The target was a YCII-related domain-containing protein from Pseudomonadota.

Target sequence: MKFYLCKYIPPRADFLASMTGDEREWMRQHGAFLDELLDRGLIVAHGPVMDPGGGYGLSLYRIADDQDIQAITSQDPIVRNGAGHYEHHPMLHLSVHG

Starting minibinder sequence: SDKIDRMVDALERLLDDPAGRLILAAAAQAADRASDEVIAGLRDQLVEIFRERGSPDAERLARFSVEEVRELFRAFRERYLSQ

Backbone model:
Amino acid sequence: MKFYLCKYIPPRADFLASMTGDEREWMRQHGAFLDELLDRGLIVAHGPVMDPGGGYGLSLYRIADDQDIQAITSQDPIVRNGAGHYEHHPMLHLSVHG
Amino acid sequence: SDKIDRMVDALERLLDDPAGRLILAAAAQAADRASDEVIAGLRDQLVEIFRERGSPDAERLARFSVEEVRELFRAFRERYLSQ
Repeated sequence: MKFYLCKYIPPRADFLASMTGDEREWMRQHGAFLDELLDRGLIVAHGPVMDPGGGYGLSLYRIADDQDIQAITSQDPIVRNGAGHYEHHPMLHLSVHG
Repeated sequence: SDKIDRMVDALERLLDDPAGRLILAAAAQAADRASDEVIAGLRDQLVEIFRERGSPDAERLARFSVEEVRELFRAFRERYLSQ
């Protein structure tokens, strides 16, 4: 198994204050995408994080050694529609409760 | 105030919306430091989500001044993001 801390980074600093209707819908699809990965056990947690730059989406991955993290996150509908990008940070270990 | 507390309760219902969750996280962070323009933009995003749901809270929130919105975002932060 390998582990990643992934951050969804919005496309602009004021994104969350200035989304269009399409961008809000892509954000909803982004949430559904992460919920589906959570249900499949590819991520163990996800949620929005406060930060001075306007916030980001956190997701913690636990995936098989032969899986490609960028191939997974590139499928996120909000990224596919050109509204943001991911940072992928390898983790040496991930301890979870329960 | 009752006005702020009732709107905090209304905002809690938006946490089941993935867009709402992210806007509210940004709102909690922005309450003290962001420009009036950014605060008004975050308010307007939440108003649009309420409108999409057909909630009368859209009209109530749209009438908040920027300073009332900052107070609202501080109150939301204290109740829900400190848990």

All structures and binding outcomes described here were predicted by computer, not measured.

## Mutant 1: Q45W

The Q45W mutant was compared with the starting design, the first running best, and its predicted binding was far worse. In the binder's third helix, Gln45 had rested against target Ala17, Ser18 and Met19, with hydrogen bonds to the Met19 backbone and to Arg24. The tryptophan mutant could not be placed reliably on the target, so its contacts were unknown. A bulky indole probably could neither fit this spot nor reproduce the bonds of the glutamine amide. The swap was dropped.

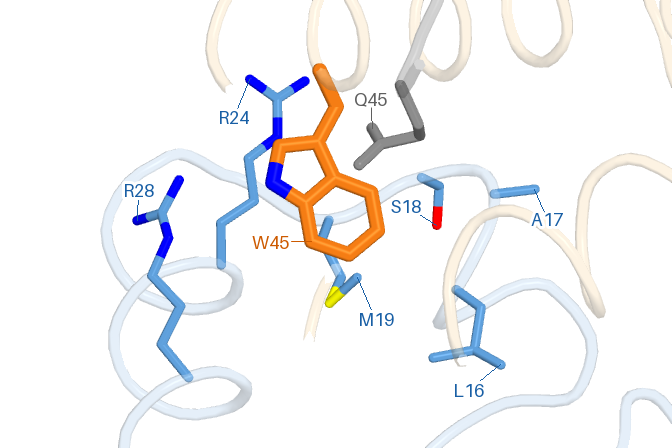
Q45W is shown with target Leu16, Ala17, Ser18, Met19, Arg24 and Arg28, with the old side chain gray, the new one orange and target residues blue. Dashes in these pictures mark polar contacts in a single prediction; some don't hold up in repeat predictions, and the text doesn't count them.

## Mutant 2: A30F

The complex between the target and the A30F mutant was predicted to hold about as tightly as that of the running best. Ala30, in the binder's second helix, had made no lasting contact. Phenylalanine reached target Pro52, Gly53 and Gly54, while binder Gln45 lost touch with target Ser18. Covering this extra surface apparently added little, and Ala30 stayed.

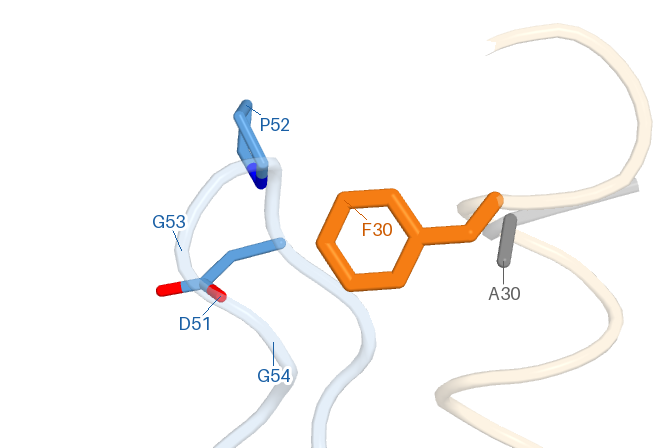
A30F is shown with target Asp51, Pro52, Gly53 and Gly54.

## Mutant 3: G41L

With G41L, the binder's modelled grip on the target neither tightened nor loosened appreciably. Gly41, in the third helix, had only grazed target Ala17, whereas leucine settled against it. Elsewhere, binder Ala19 gained target Arg24, but contacts with target Leu16, Ser18 and Asp51 were lost. The gains and losses may have cancelled, and the swap was not kept.

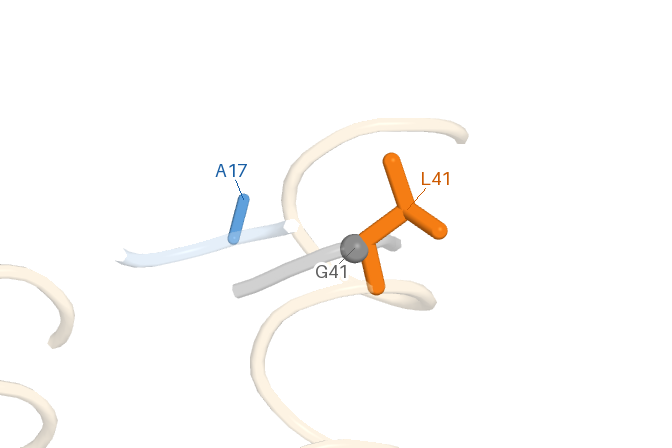
G41L is shown beside target Ala17.

## Mutant 4: Q45N

The computed effect of Q45N on binding was strongly unfavorable. Asparagine kept the amide on a side chain one carbon shorter. It still hydrogen-bonded to target Arg24, but it bonded to the backbone of target Leu16 and Ala17 instead of Met19, and glutamine's packing against Ala17, Ser18 and Met19 was gone. New contacts from binder Ile23 and Ala25 did not compensate. Together with Q45W, this suggested that the site needed an amide at glutamine's particular reach, and Gln45 remained.

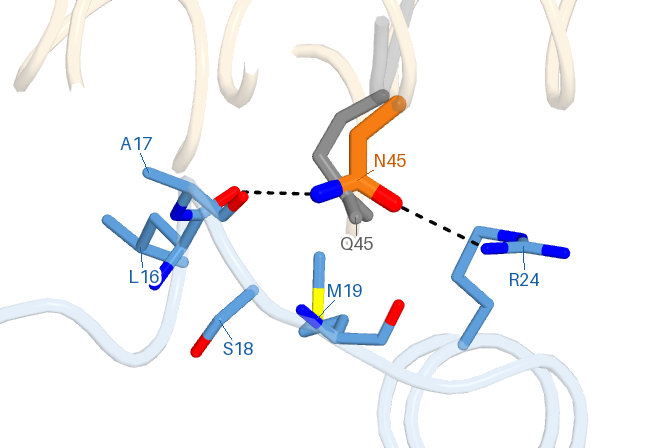
Q45N is shown with target Leu16, Ala17, Ser18, Met19 and Arg24.

## Mutant 5: I23F

The I23F mutant was expected to bind less tightly than the running best. Ile23, in the binder's second helix, had leaned on target Met19, and phenylalanine touched Leu16 as well. However, binder Leu22 lost its own contact with Leu16, binder Asp17 lost its salt bridge to target Arg28, and binder Pro18 shifted from Arg28 to target Asp35 and His46. The larger ring seemed to have displaced its neighbors, and Ile23 was retained.

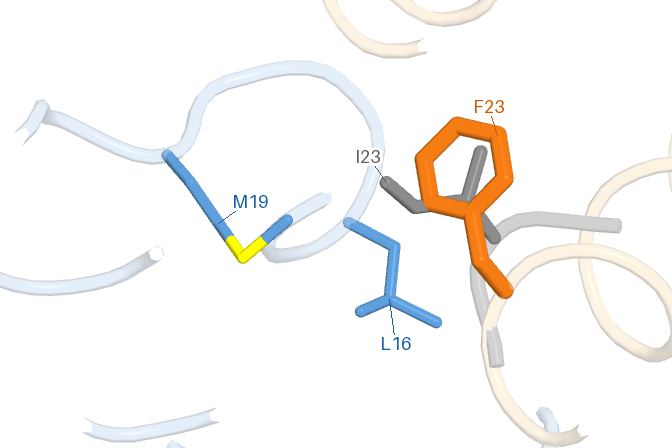
I23F is shown with target Leu16 and Met19.

## Mutant 6: A26S

Set against the running best, the A26S mutant was judged roughly equivalent in predicted binding. Ala26, in the binder's second helix, had sat against target Leu16, while the more polar serine only brushed Leu16 and Gly55. New contacts appeared elsewhere, including a hydrogen bond from binder Arg33 to the backbone of target Pro52. These may have offset the lost nonpolar packing. The swap was not carried forward.

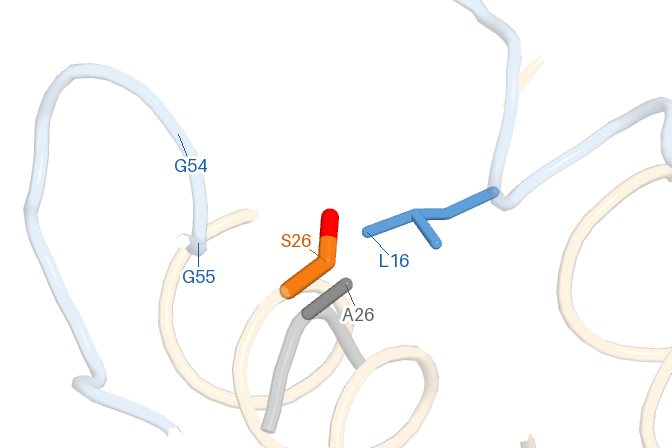
A26S is shown with target Leu16, Gly54 and Gly55.

## Mutant 7: E52V

The E52V mutant formed a complex that was predicted to be less tight than that of the running best. From the binder's third helix, Glu52 had made salt bridges to both Arg24 and Arg28 of the target. Short, uncharged valine hardly reached Arg28, and binder Pro18 also lost contact with that residue. The likeliest cost was the removal of a negative charge from between two positive side chains. Glu52 stayed.

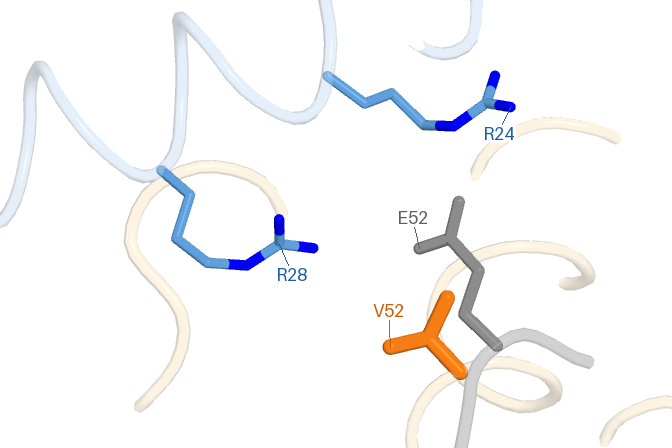
E52V is shown with target Arg24 and Arg28.

## Mutant 8: A25V

The predicted grip of the A25V mutant was essentially unchanged. Ala25, in the binder's second helix, had skimmed target Pro48 and Met50, and the larger valine made fuller contact with Met50. Binder Ala19 also gained target Arg28, but contacts with target Leu16, Gly31 and Asp51 slipped away. As with G41L, added local packing seemed to have been traded for packing elsewhere, and the swap was set aside.

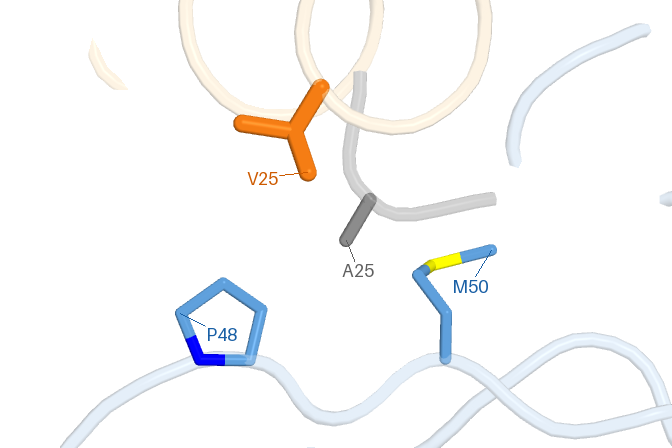
A25V is shown with target Pro48 and Met50.

## Mutant 9: D17E

The D17E swap had an unfavorable effect on computed binding. Asp17, in the loop before the binder's second helix, had lain against target Arg28 and formed a salt bridge with it. Glutamate carried the same charge but found no stable partner. Binder Pro18 also lost Arg28, and binder Leu81 lost target Met50. The extra carbon probably put the carboxylate out of position, so matching the charge was not enough. Asp17 was retained.

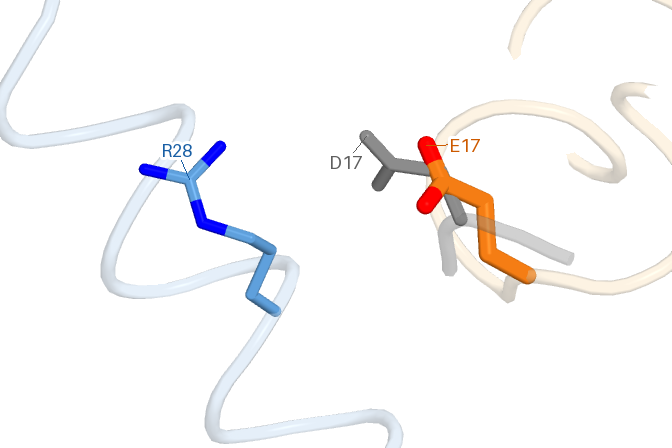
D17E is shown beside target Arg28.

## Mutant 10: I49W

The I49W mutant was expected to bind about as well as the running best. Ile49, in the binder's third helix, had pressed against target Arg24, whereas tryptophan made no persistent contact. Binder Asp17 lost its salt bridge to target Arg28, and binder Pro18 moved from Arg28 to target His46. These changes, mostly losses, did not explain the neutral result. The starting design remained the running best.

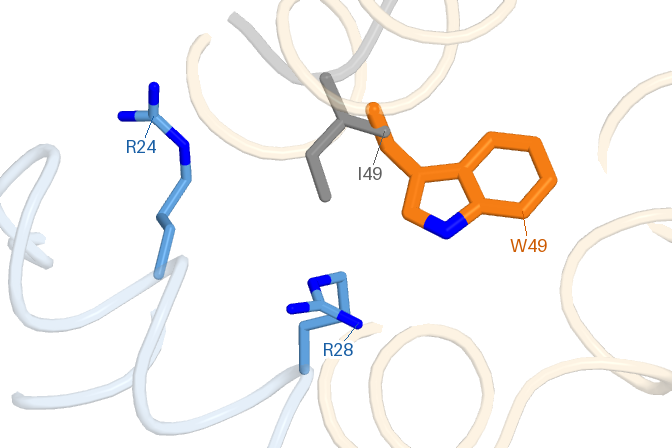
I49W is shown with target Arg24 and Arg28.

## Mutant 11: E48D

The E48D mutant was weighed against the running best, and its predicted binding was better. Glu48, in the binder's third helix, had touched target Arg24 without forming a salt bridge. Aspartate kept the contact and added the bridge, probably because its shorter side chain placed the carboxylate where the arginine could pair with it. Meanwhile, binder Ala19 moved from target Met27 to Arg28, and binder Pro18 lost its packing against target Arg28 and Gly31. The E48D mutant became the running best.

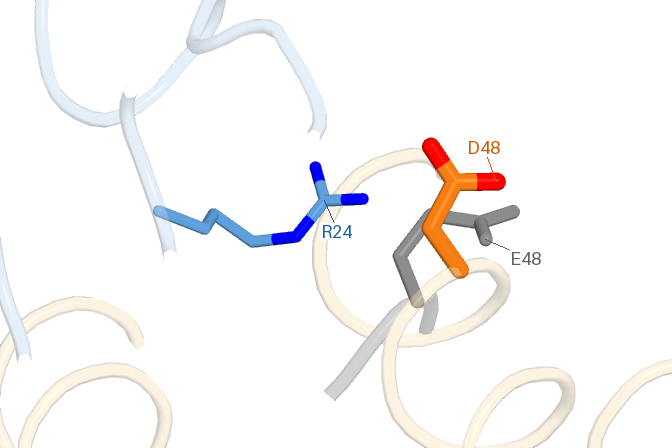
E48D is shown beside target Arg24.

## Mutant 12: P18Y

Adding P18Y gave a complex that was predicted to be tighter than with E48D alone. In that running best, Pro18 at the start of the binder's second helix had made only glancing contact with target Arg28. Tyrosine lay against Met27, Arg28 and Gly31 on a target helix. Glycine's lack of a side chain plausibly left room for a flat ring beside the two longer residues. The swap was kept, making E48D/P18Y the running best.

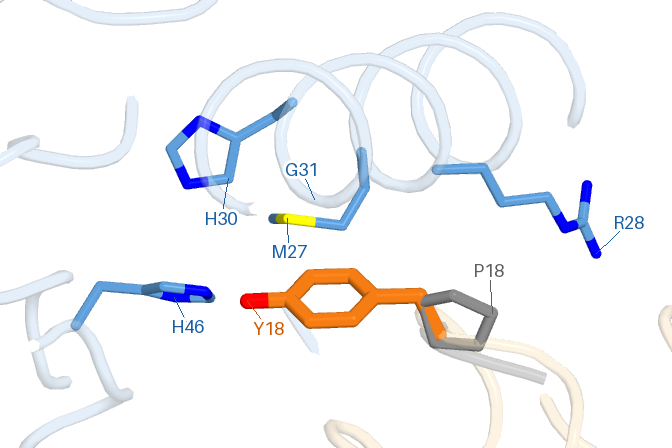
P18Y is shown with target Met27, Arg28, His30, Gly31 and His46.

## Mutant 13: I49E

With I49E added, the modelled grip loosened sharply. Glutamate preserved isoleucine's contact with target Arg24 and gained a salt bridge to it, while binder Tyr18 picked up target His30 and Leu34. However, binder Asp17 and Ala19 both let go of target Arg28. Since I49W had broken the Asp17 bridge at no clear cost, that loss alone was an unlikely explanation. Another acid beside binder Asp48 and Glu52 may have crowded like charges together, or been costly to strip of water. The swap was dropped.

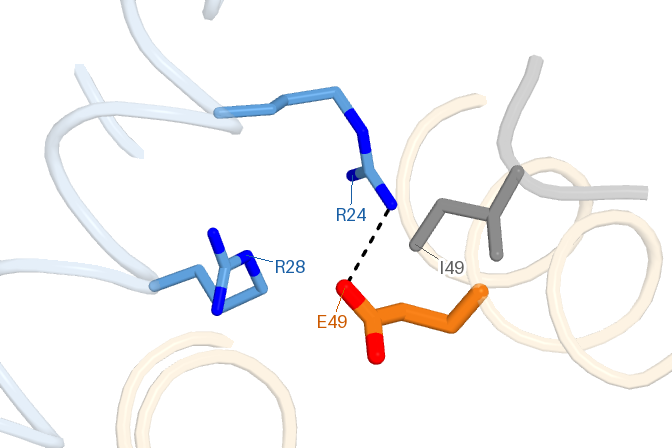
I49E is shown with target Arg24 and Arg28.

## Mutant 14: Y18H

The predicted effect of Y18H on binding was highly unfavorable. Histidine still met target Met27 and Gly31, but it lacked tyrosine's contact with Arg28, and binder Ala19 lost that arginine too. The smaller, more polar ring probably covered this stretch of the target helix less well, although the contact changes were modest for so large a drop. Tyr18 stayed.

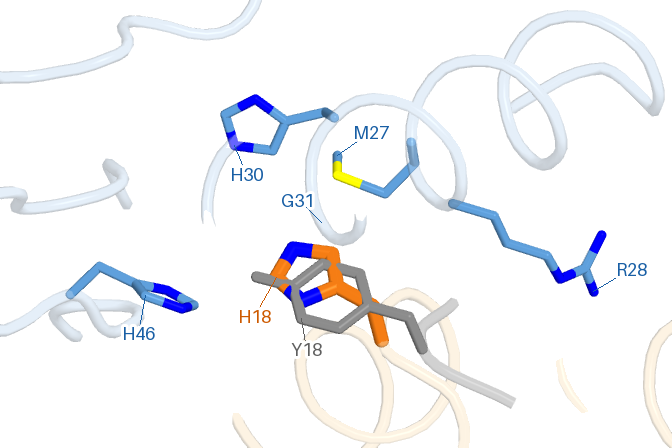
Y18H is shown with target Met27, Arg28, His30, Gly31 and His46.

## Mutant 15: L22W

The L22W mutant was expected to hold the target about as well as the running best. Leu22, in the binder's second helix, had nestled among target Leu16, Met27 and Pro48. Tryptophan kept these nonpolar partners and extended to target Tyr8, Met50, Tyr56 and Gly57. Binder Tyr18 also gained target His30 and His46, while binder Ala19 exchanged target Arg28 for Met27. The contacts did not reveal why the wider footprint brought no benefit. Leu22 was retained.

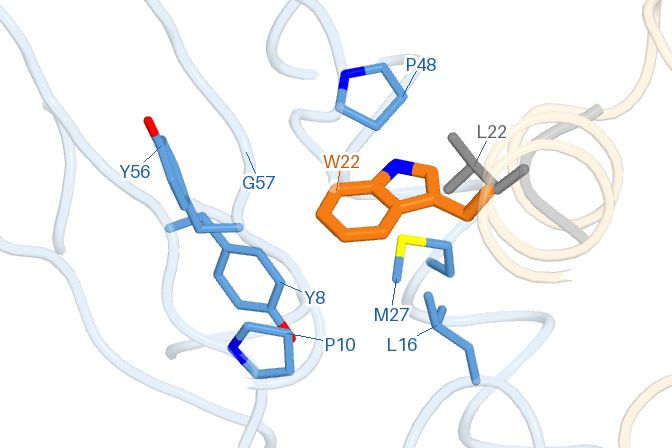
L22W is shown with target Tyr8, Pro10, Leu16, Met27, Pro48, Tyr56 and Gly57.

## Mutant 16: A25G

Compared with the running best, the A25G mutant was judged about equal in predicted binding. In this background, neither alanine nor glycine at this position in the binder's second helix kept any regular contact with the target. Along with A25V, the result suggested that this side chain mattered little to the interface. The swap was not adopted.

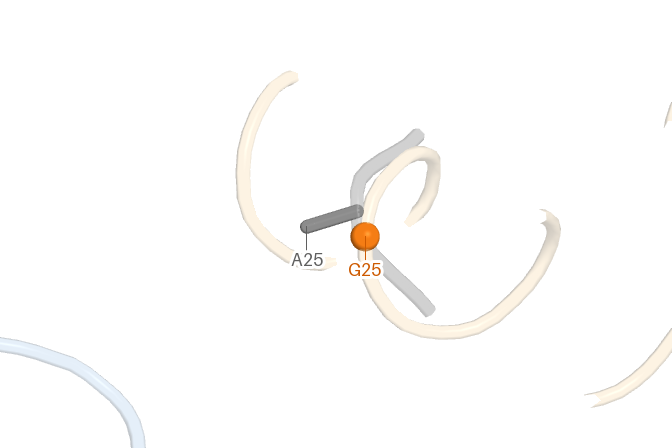
A25G is shown with no target residue near enough to be drawn.

## The resulting design

The best design overall was E48D/P18Y, whose predicted binding was far better than that of the starting design and whose interface was modelled with confidence.

Final sequence: SDKIDRMVDALERLLDDYAGRLILAAAAQAADRASDEVIAGLRDQLVDIFRERGSPDAERLARFSVEEVRELFRAFRERYLSQ

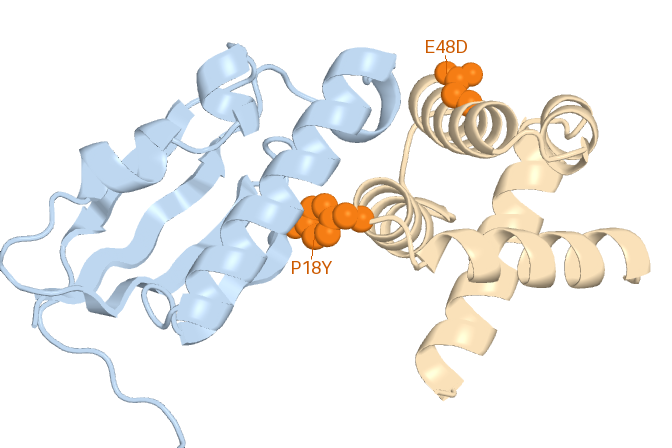
The whole final complex is shown with the target pale blue, the binder pale orange and the E48D/P18Y side chains as orange spheres.

## What the target wanted

The predictions favored well-placed acids facing target Arg24 and Arg28. Binder Asp48 paired with Arg24, Asp17 with Arg28, and Glu52 with both. Length mattered as well as charge, since aspartate outperformed glutamate at both 17 and 48. They also favored tyrosine at binder position 18, lying across target Met27, Arg28 and Gly31, and glutamine at 45, hydrogen-bonded to the target's Met19 backbone and Arg24.

Nonpolar side chains filled in around these positions, with binder Leu22 against target Leu16, Met27 and Pro48, binder Ile23 against target Met19, and binder Ile49 against target Arg24. Tryptophan was tolerated at 22 and 49, but extra bulk there, or at 25, 30 and 41, brought no predicted gain.

The binder changes to avoid, by these predictions, were above all asparagine or tryptophan at 45, histidine at 18 and an additional acid at 49. Phenylalanine at 23, a longer acid at 17 and valine in place of the acid at 52 were also disfavored. More contacts alone did not reliably help, and each swap had to be read alongside what its neighbors gained or lost.